# A minibinder against a putative pterin-4-alpha-carbinolamine dehydratase

The binder covered two neighbouring features of its target, a putative pterin-4-alpha-carbinolamine dehydratase from an unclassified Limnohabitans. One was a helix face bearing the acidic Asp9, Glu12 and Asp13, together with Thr8, Leu15 and Lys16. The other was an exposed strand edge, Thr22 to Asn24, which led into a loop holding Phe25, Ser26 and Asp27, with Tyr29 and Arg70 on strands nearby.

Target sequence: MSNDLLSTDQVEDCLKNLHQWTCNFSDLYISKVWRFESYQTAIAMLVKVSELADRQNHHPEITSSYTQVRIKLWTHDAQGLTRKDFELAKAIDQLVEQEFLPTK

Starting sequence of the 76-residue binder: NNNRIEVVVFSKDLGLYYSVTAETIKEAFEKIVKVLRERYKKRKGKDYDFDNVEEVVINDDDEELAKEFKKELKKQ

In silico complex, binder last:
């Protein structure tokens, strides 16, 4: 089964459809950091992200420190970035916007 | 002993966050300059103007180092 490794141009185009995700060109991953109002909110977000990851059968690296959560995405089998990474990144942004972002 | 350094740069002209990982600040500097030049040349067809670097973050949590890093980028 082929993992469709994205070109650098494609990665940049996909990033433009996301907000504030960073591409690391040394290790070929995308990542984003969130800070929440409380530890319990950060943990609740992690639980919801884990459910998204299982549904998409694609799993991020997650780093949690108190109210801060960092998520890194790449496709191990492709040794880089594929559309799966951006699909999950977009779903995570939507989850946070709908359920966890208090900016309204 | 893993002293990995991540430098994140926002480029206003490209509208994107770029990052590199390196073992030293000097290596990170060389990598980020190379990435910005190559991507800008590819996307815009000309040399990058480093005055367009807006944000620099270094994940070793050294705000003065990030400020100095940004100043050095703008000299390129």
């Amino acid at each position: 089964m082929s993992n469709d490794l994205l070109s650098t141009d494609q990665v940049e185009d996909c990033l433009k459809n996301l907000h504030q995700w960073t591409c690391n060109f040394s290790d070929l991953y995308i990542s984003k950091v969130w800070r929440f109002e409380s530890y319990q909110t950060a943990i609740a977000m992690l639980v919801k992200v884990s459910e998204l990851a299982d549904r998409q059968n694609h799993h991020p690296e997650i780093t949690s420190s108190y109210t801060q959560v960092r998520i890194k995405l790449w496709t191990h089998d492709a040794q880089g970035l594929t559309r799966k990474d951006f699909e999950l990144a977009k779903a995570i942004d939507q989850l946070v916007e709908q359920e966890f972002l208090p900016t309204k | 002993n893993n002293n990995r350094i991540e430098v994140v740069v926002f480029s206003k002209d490209l509208g994107l966050y770029y990052s590199v990982t390196a073992e030293t600040i000097k290596e990170a500097f060389e990598k980020i300059v190379k990435v910005l030049r190559e991507r800008y040349k590819k996307r815009k067809g000309k040399d990058y103007d480093f005055d367009n670097v807006e944000e620099v973050v270094i994940n070793d949590d050294d705000e003065e180092l990030a400020k100095e890093f940004k100043k050095e980028l703008k000299k390129q």

The binder's second strand paired with the target's strand edge, its first strand reached toward Tyr29 and Arg70, and its first helix faced the acidic patch. All structures and effects on binding described here came from computation, not experiment. Each variant was built on, and compared with, the best design so far, called the incumbent. Substitutions always refer to binder residues.

## The paired strands and the adjoining helix

Ser19Val with Lys31Leu was predicted to weaken binding. The binder's Ser19 had made backbone hydrogen bonds with the target's Cys23 and Phe25, and further hydrogen bonds to Asn24 and the strand backbone. Valine kept the backbone pairing but, lacking a hydroxyl, otherwise only packed against Cys23 and Asn24. The binder's Glu6 also lost its partners, while position 31 just grazed the target's Ser26 before and after. The missing hydroxyl was a plausible cause, though the substitutions were not separated.

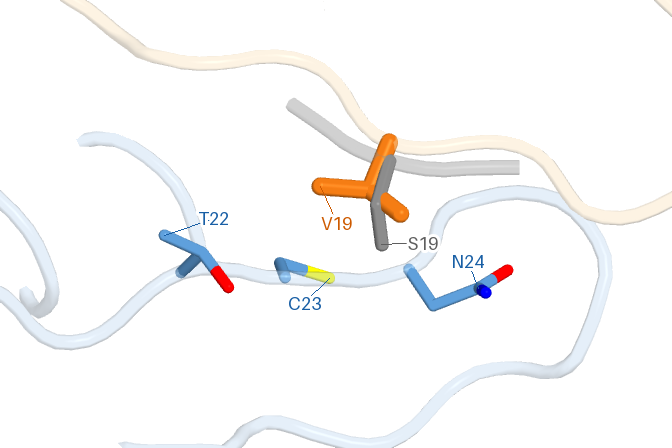
Ser19Val beside the target's Thr22, Cys23 and Asn24, with the old side chain gray, the new one orange and target residues blue. Dashes in these pictures mark polar contacts in a single prediction; a bond that most other predictions lack is treated as absent in the text.

A large predicted loss followed from Tyr18Gly with Arg39Tyr. The binder's Tyr18 had hydrogen-bonded to the target's Glu12 and rested against Phe25, whereas glycine hardly reached the surface. Arg39 had formed salt bridges with the target's Asp9 and Glu12; tyrosine kept the packing on Thr8 but offered Glu12 only a neutral hydrogen bond. Lost packing, lost charge and glycine's poor fit to strands could all have contributed.

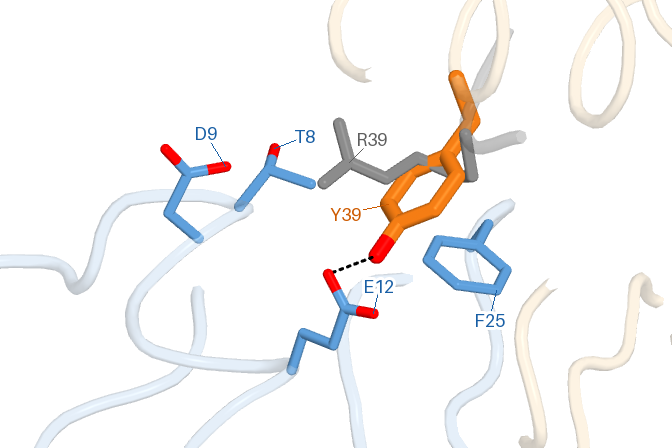
Arg39Tyr with the target's Thr8, Asp9, Glu12 and Phe25.

The variant combining Tyr18Phe and Thr21Val was predicted to bind far worse. Each substitution removed a hydroxyl while roughly preserving shape. Phenylalanine still lay against the target's Phe25 but no longer engaged Glu12. Valine gave up the hydrogen bonds that Thr21 had made with the target's Asn24, Ser26 and Asp27, and the binder's Ser19 lost part of its strand pairing. Shape alone seemed insufficient for at least one of the two sites.

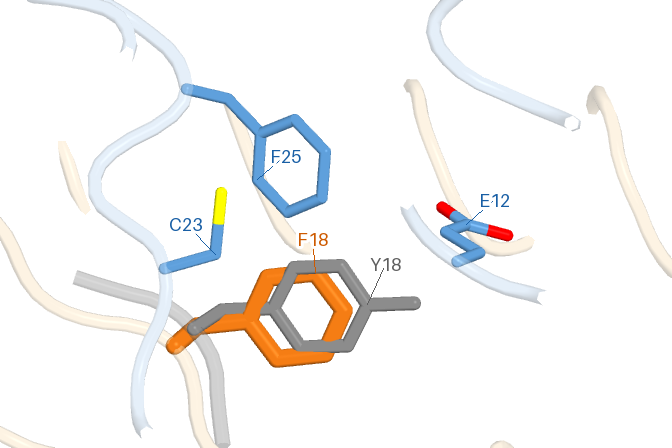
Tyr18Phe with the target's Glu12, Cys23 and Phe25.

Together, Tyr18Ser and Lys31Asp were predicted to be harmful. Serine retained contact with the target's Phe25, but its hydroxyl, on a much shorter side chain, made no bond to Glu12. Aspartate at 31 had no stable partner, and the binder's Ser19 and Thr21 shed some hydrogen bonds. Either the shorter reach or the charge reversal might have been responsible.

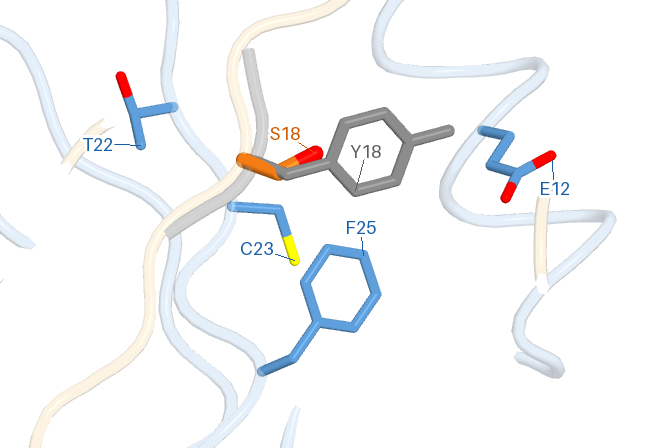
Tyr18Ser with the target's Glu12, Thr22, Cys23 and Phe25.

Glu6Pro was predicted to diminish binding. The glutamate, on the binder's first strand, had hydrogen-bonded to the target's Tyr29 and paired with Arg70, and proline replaced neither interaction. Proline also lacks the amide hydrogen used in sheet pairing, which might explain why the binder's Ser19, on the second strand, lost bonds to the target's backbone.

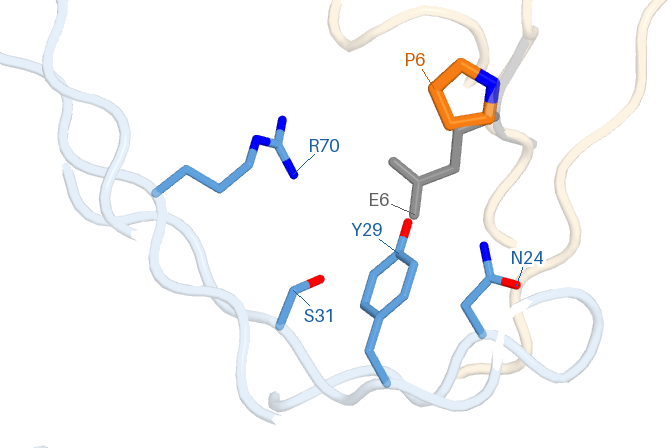
Glu6Pro with the target's Asn24, Tyr29, Ser31 and Arg70.

With Ser19Lys, the predicted loss was large. Lysine reached new hydrogen-bond partners in the target's Tyr29 and Ser31, but brought its positive charge close to Arg70. The backbone bond to Phe25 and the hydrogen bonds to Asn24 disappeared, as did the link from the binder's Glu6 to Tyr29. Taken with the valine variant, this suggested that the site suited a small polar residue able to bond close to the strand.

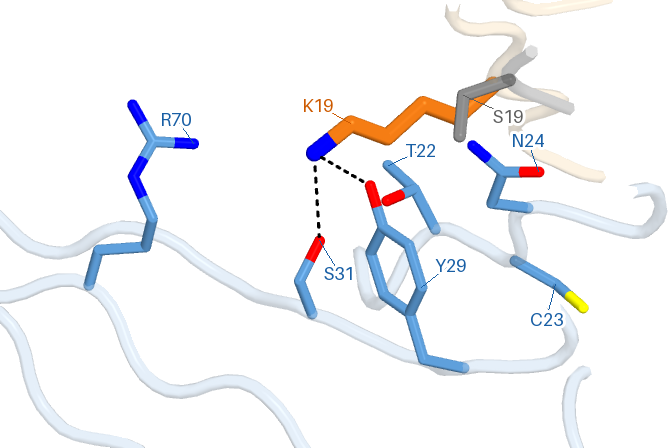
Ser19Lys with the target's Thr22, Cys23, Asn24, Tyr29, Ser31 and Arg70.

Tyr18Ala with Arg39Lys was predicted to be very harmful. The complex could no longer be modelled reliably, so the new contacts were unknown. Both original residues had engaged the target's Glu12. Alanine cannot make tyrosine's hydrogen bond, and lysine keeps arginine's charge without its broad guanidinium group, but the blame could not be divided between them.

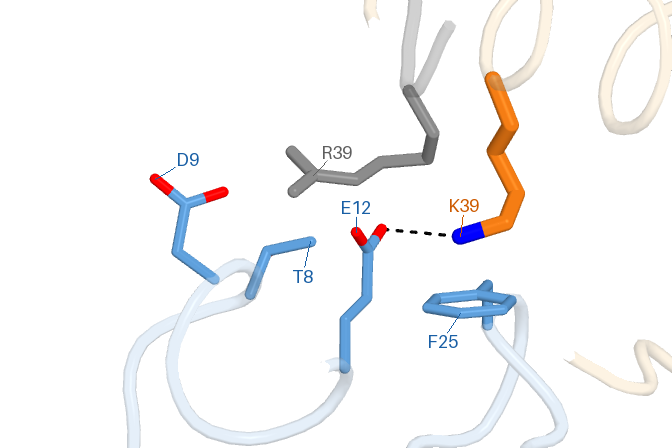
Arg39Lys with the target's Thr8, Asp9, Glu12 and Phe25.

Tyr17Gln was predicted to be harmless, though no improvement. Like tyrosine, glutamine packed against the target's Gln20 and Thr22 and kept the backbone bond to Cys23. It added a hydrogen bond to Thr22, while the binder's Ser19 and Arg43 lost some contacts. The aromatic ring appeared dispensable, and the starting design remained the incumbent.

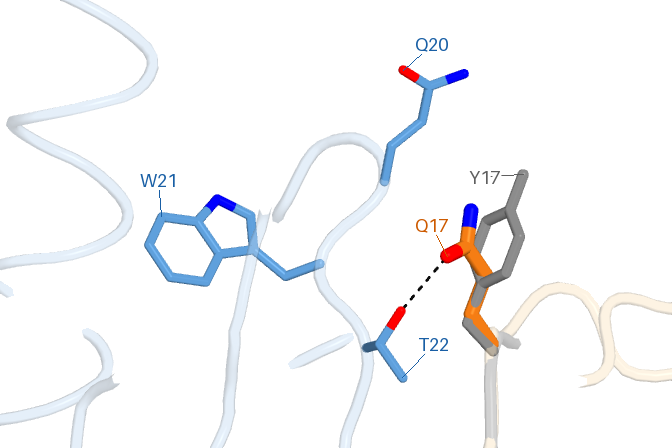
Tyr17Gln with the target's Gln20, Trp21 and Thr22.

## The helix contacts and their flanks

Arg43Tyr was predicted to weaken binding. From the binder's first helix, the arginine had formed salt bridges with the target's Asp9, Glu12 and Asp13, whereas tyrosine only packed against and hydrogen-bonded to Glu12. Attraction to the acidic cluster apparently outweighed any repulsion between the arginine and the target's nearby Lys16.

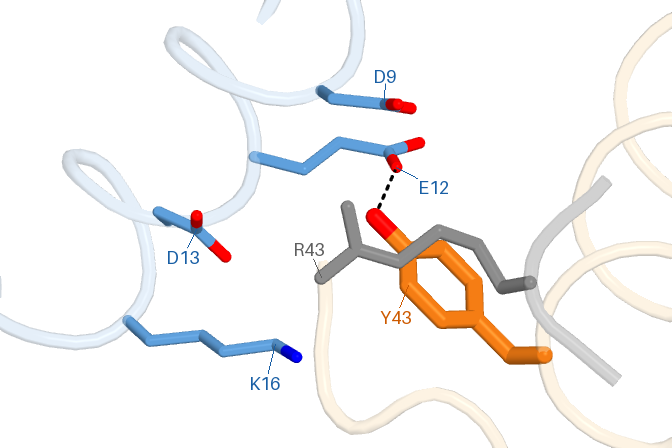
Arg43Tyr with the target's Asp9, Glu12, Asp13 and Lys16.

For Glu6Leu with Val35Arg, the prediction was much worse binding. Leucine only brushed the target's Tyr29 and Arg70, with none of glutamate's polar bonds. Arginine at 35 packed against the target's Phe25, as valine had, but found no acidic partner. The binder's Ser19 also lost its hydrogen bond to Asn24. Both substitutions put unlike chemistry next to their partners, and either could have been costly.

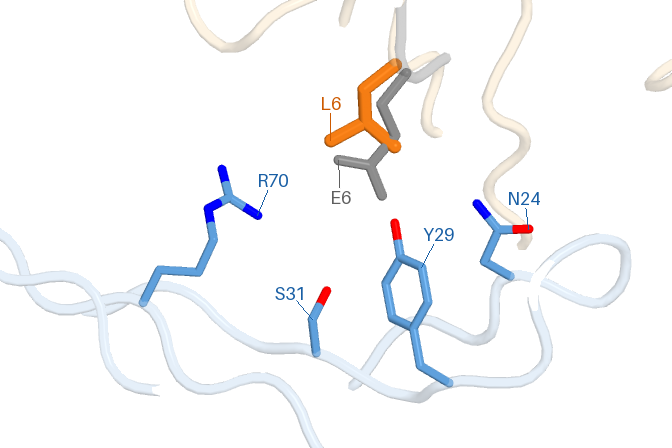
Glu6Leu with the target's Asn24, Tyr29, Ser31 and Arg70.

Val35Gln on its own gave a predicted loss. Glutamine still touched the target's Phe25, but the binder's Ser19 lost hydrogen bonds to Asn24 and Phe25, and Thr21 its bond to Ser26. A compact hydrophobic side chain probably seated the phenyl ring better than a long polar one, helping to keep the adjacent strand pairing in place.

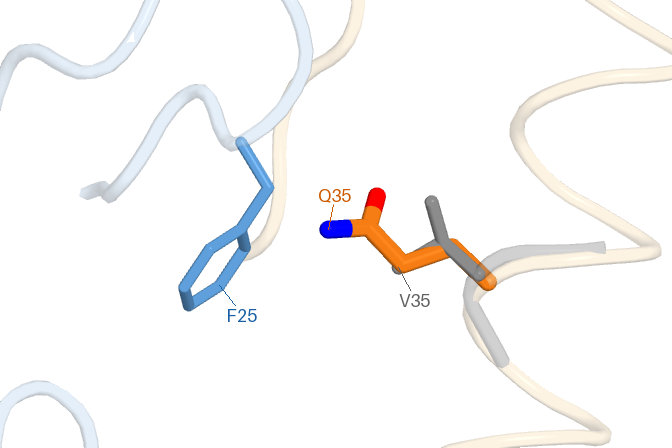
Val35Gln with the target's Phe25.

Leu14Met was predicted to boost binding, and this variant became the incumbent. In a binder loop at the rim of the interface, leucine had only grazed the target's Lys16, and methionine lightly touched Glu12 as well. The binder's Arg43 shifted its packing from Glu12 to Asp9 while losing its salt bridge to the latter. These small changes did not clearly explain the gain.

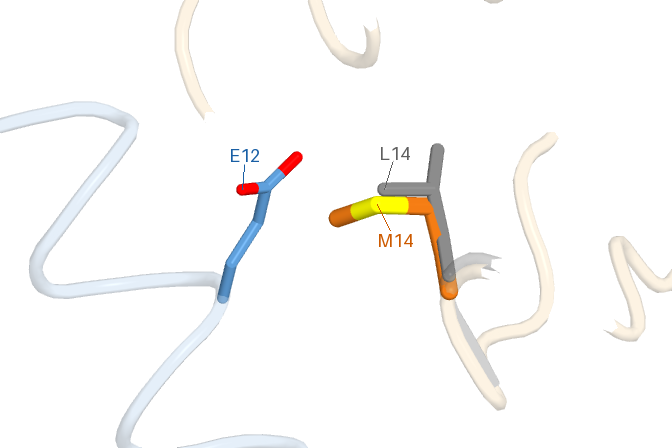
Leu14Met with the target's Glu12.

Arg39Asp, made on the Met14 incumbent, was predicted to diminish binding sharply, and no dependable bound structure emerged. The arginine had packed against the target's Thr8 and paired with Asp9 and Glu12. Aspartate presumably turned that attraction into repulsion. With no accompanying substitution, this variant tied a loss directly to position 39.

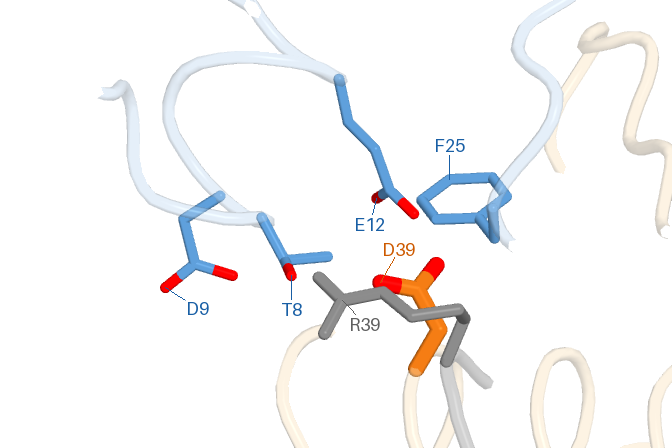
Arg39Asp with the target's Thr8, Asp9, Glu12 and Phe25.

## Along the binder's second strand

Tyr18Arg with Lys42Arg was predicted to strengthen binding, and both joined Met14 in the new incumbent. Arginine at 18 replaced tyrosine's hydrogen bond to the target's Glu12 with a salt bridge and still packed against Phe25. Position 42 paired with the target's Asp9 as either lysine or arginine.

Elsewhere, the binder's Glu6 gained a hydrogen bond to Asn24, Arg39 gained contact with Phe25, and Arg43 recovered its salt bridge to Asp9, although Ser19 lost a bond to the Cys23 backbone. A long side chain with a cationic tip seemed well suited to spanning Phe25 and Glu12, but neither substitution was tested alone.

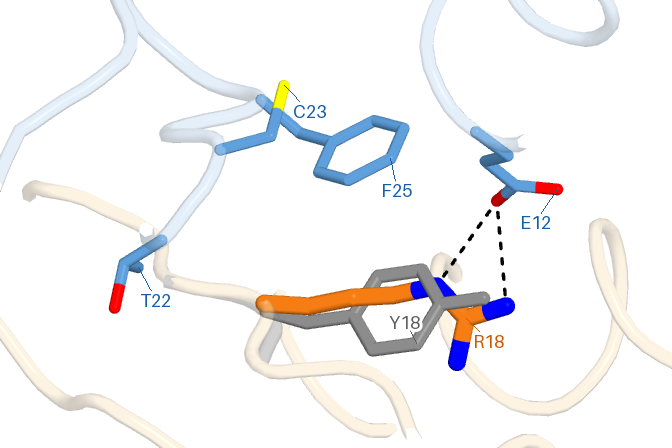
Tyr18Arg with the target's Glu12, Thr22, Cys23 and Phe25.

Leu16Ile left predicted binding essentially unchanged and was not carried forward. Isoleucine preserved leucine's packing against the target's Glu12 and Leu15 and added contact with the target's Lys16. This patch seemed to accept either branched hydrocarbon.

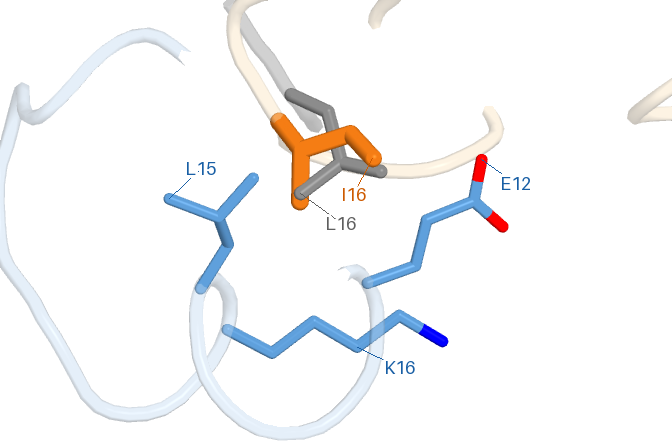
Leu16Ile with the target's Glu12, Leu15 and Lys16.

Thr21Ala brought a large predicted loss, leaving the binder without a trustworthy placement. Threonine had hydrogen-bonded to the target's Asn24 and Asp27, and through its backbone to Ser26. Alanine lacks the hydroxyl and is also less inclined to form strands. Since the variant containing strand-friendly valine had fared badly too, the hydroxyl was the likelier common factor.

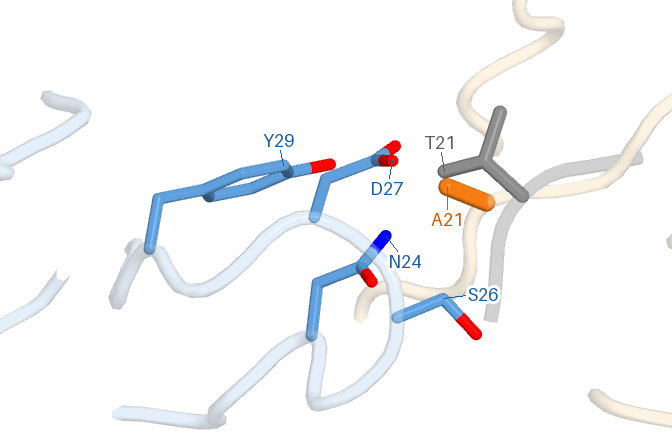
Thr21Ala with the target's Asn24, Ser26, Asp27 and Tyr29.

## The interface as a whole

The best design carried Leu14Met, Tyr18Arg and Lys42Arg. It was predicted to bind far better than the starting design, with a confidently modelled interface.

Final sequence: NNNRIEVVVFSKDMGLYRSVTAETIKEAFEKIVKVLRERYKRRKGKDYDFDNVEEVVINDDDEELAKEFKKELKKQ

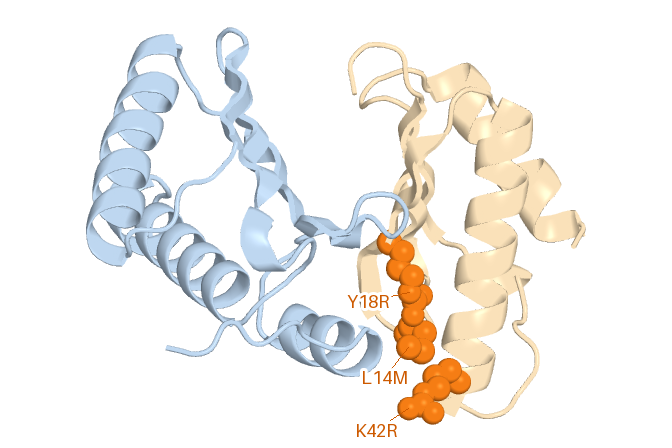
The whole final complex, with the target pale blue, the binder pale orange and the side chains that differ from the start as orange spheres.

The predictions favored a binder that paired its backbone with the target's Cys23 and Phe25, supported by small hydroxyl-bearing residues: Ser19 for the target's Asn24, and Thr21 for Asn24 and Asp27. They also favored arginines facing the target's acidic helix, with the clearest evidence at binder positions 39 and 43 and joint support for 18 and 42. A compact hydrophobic residue at 35 suited the target's Phe25, and glutamate at 6 suited Tyr29 and Arg70. Methionine was preferred to leucine at 14 for unclear reasons, while 16 tolerated isoleucine and 17 glutamine.

The changes to avoid, by the same predictions, were removing or reversing positive charge opposite the acidic helix, dropping the hydroxyls at 19 and 21, and placing proline at 6 or a long polar residue at 35. Every variant that left position 18 unable to bond with the target's Glu12 was also disfavored, although each carried a second substitution.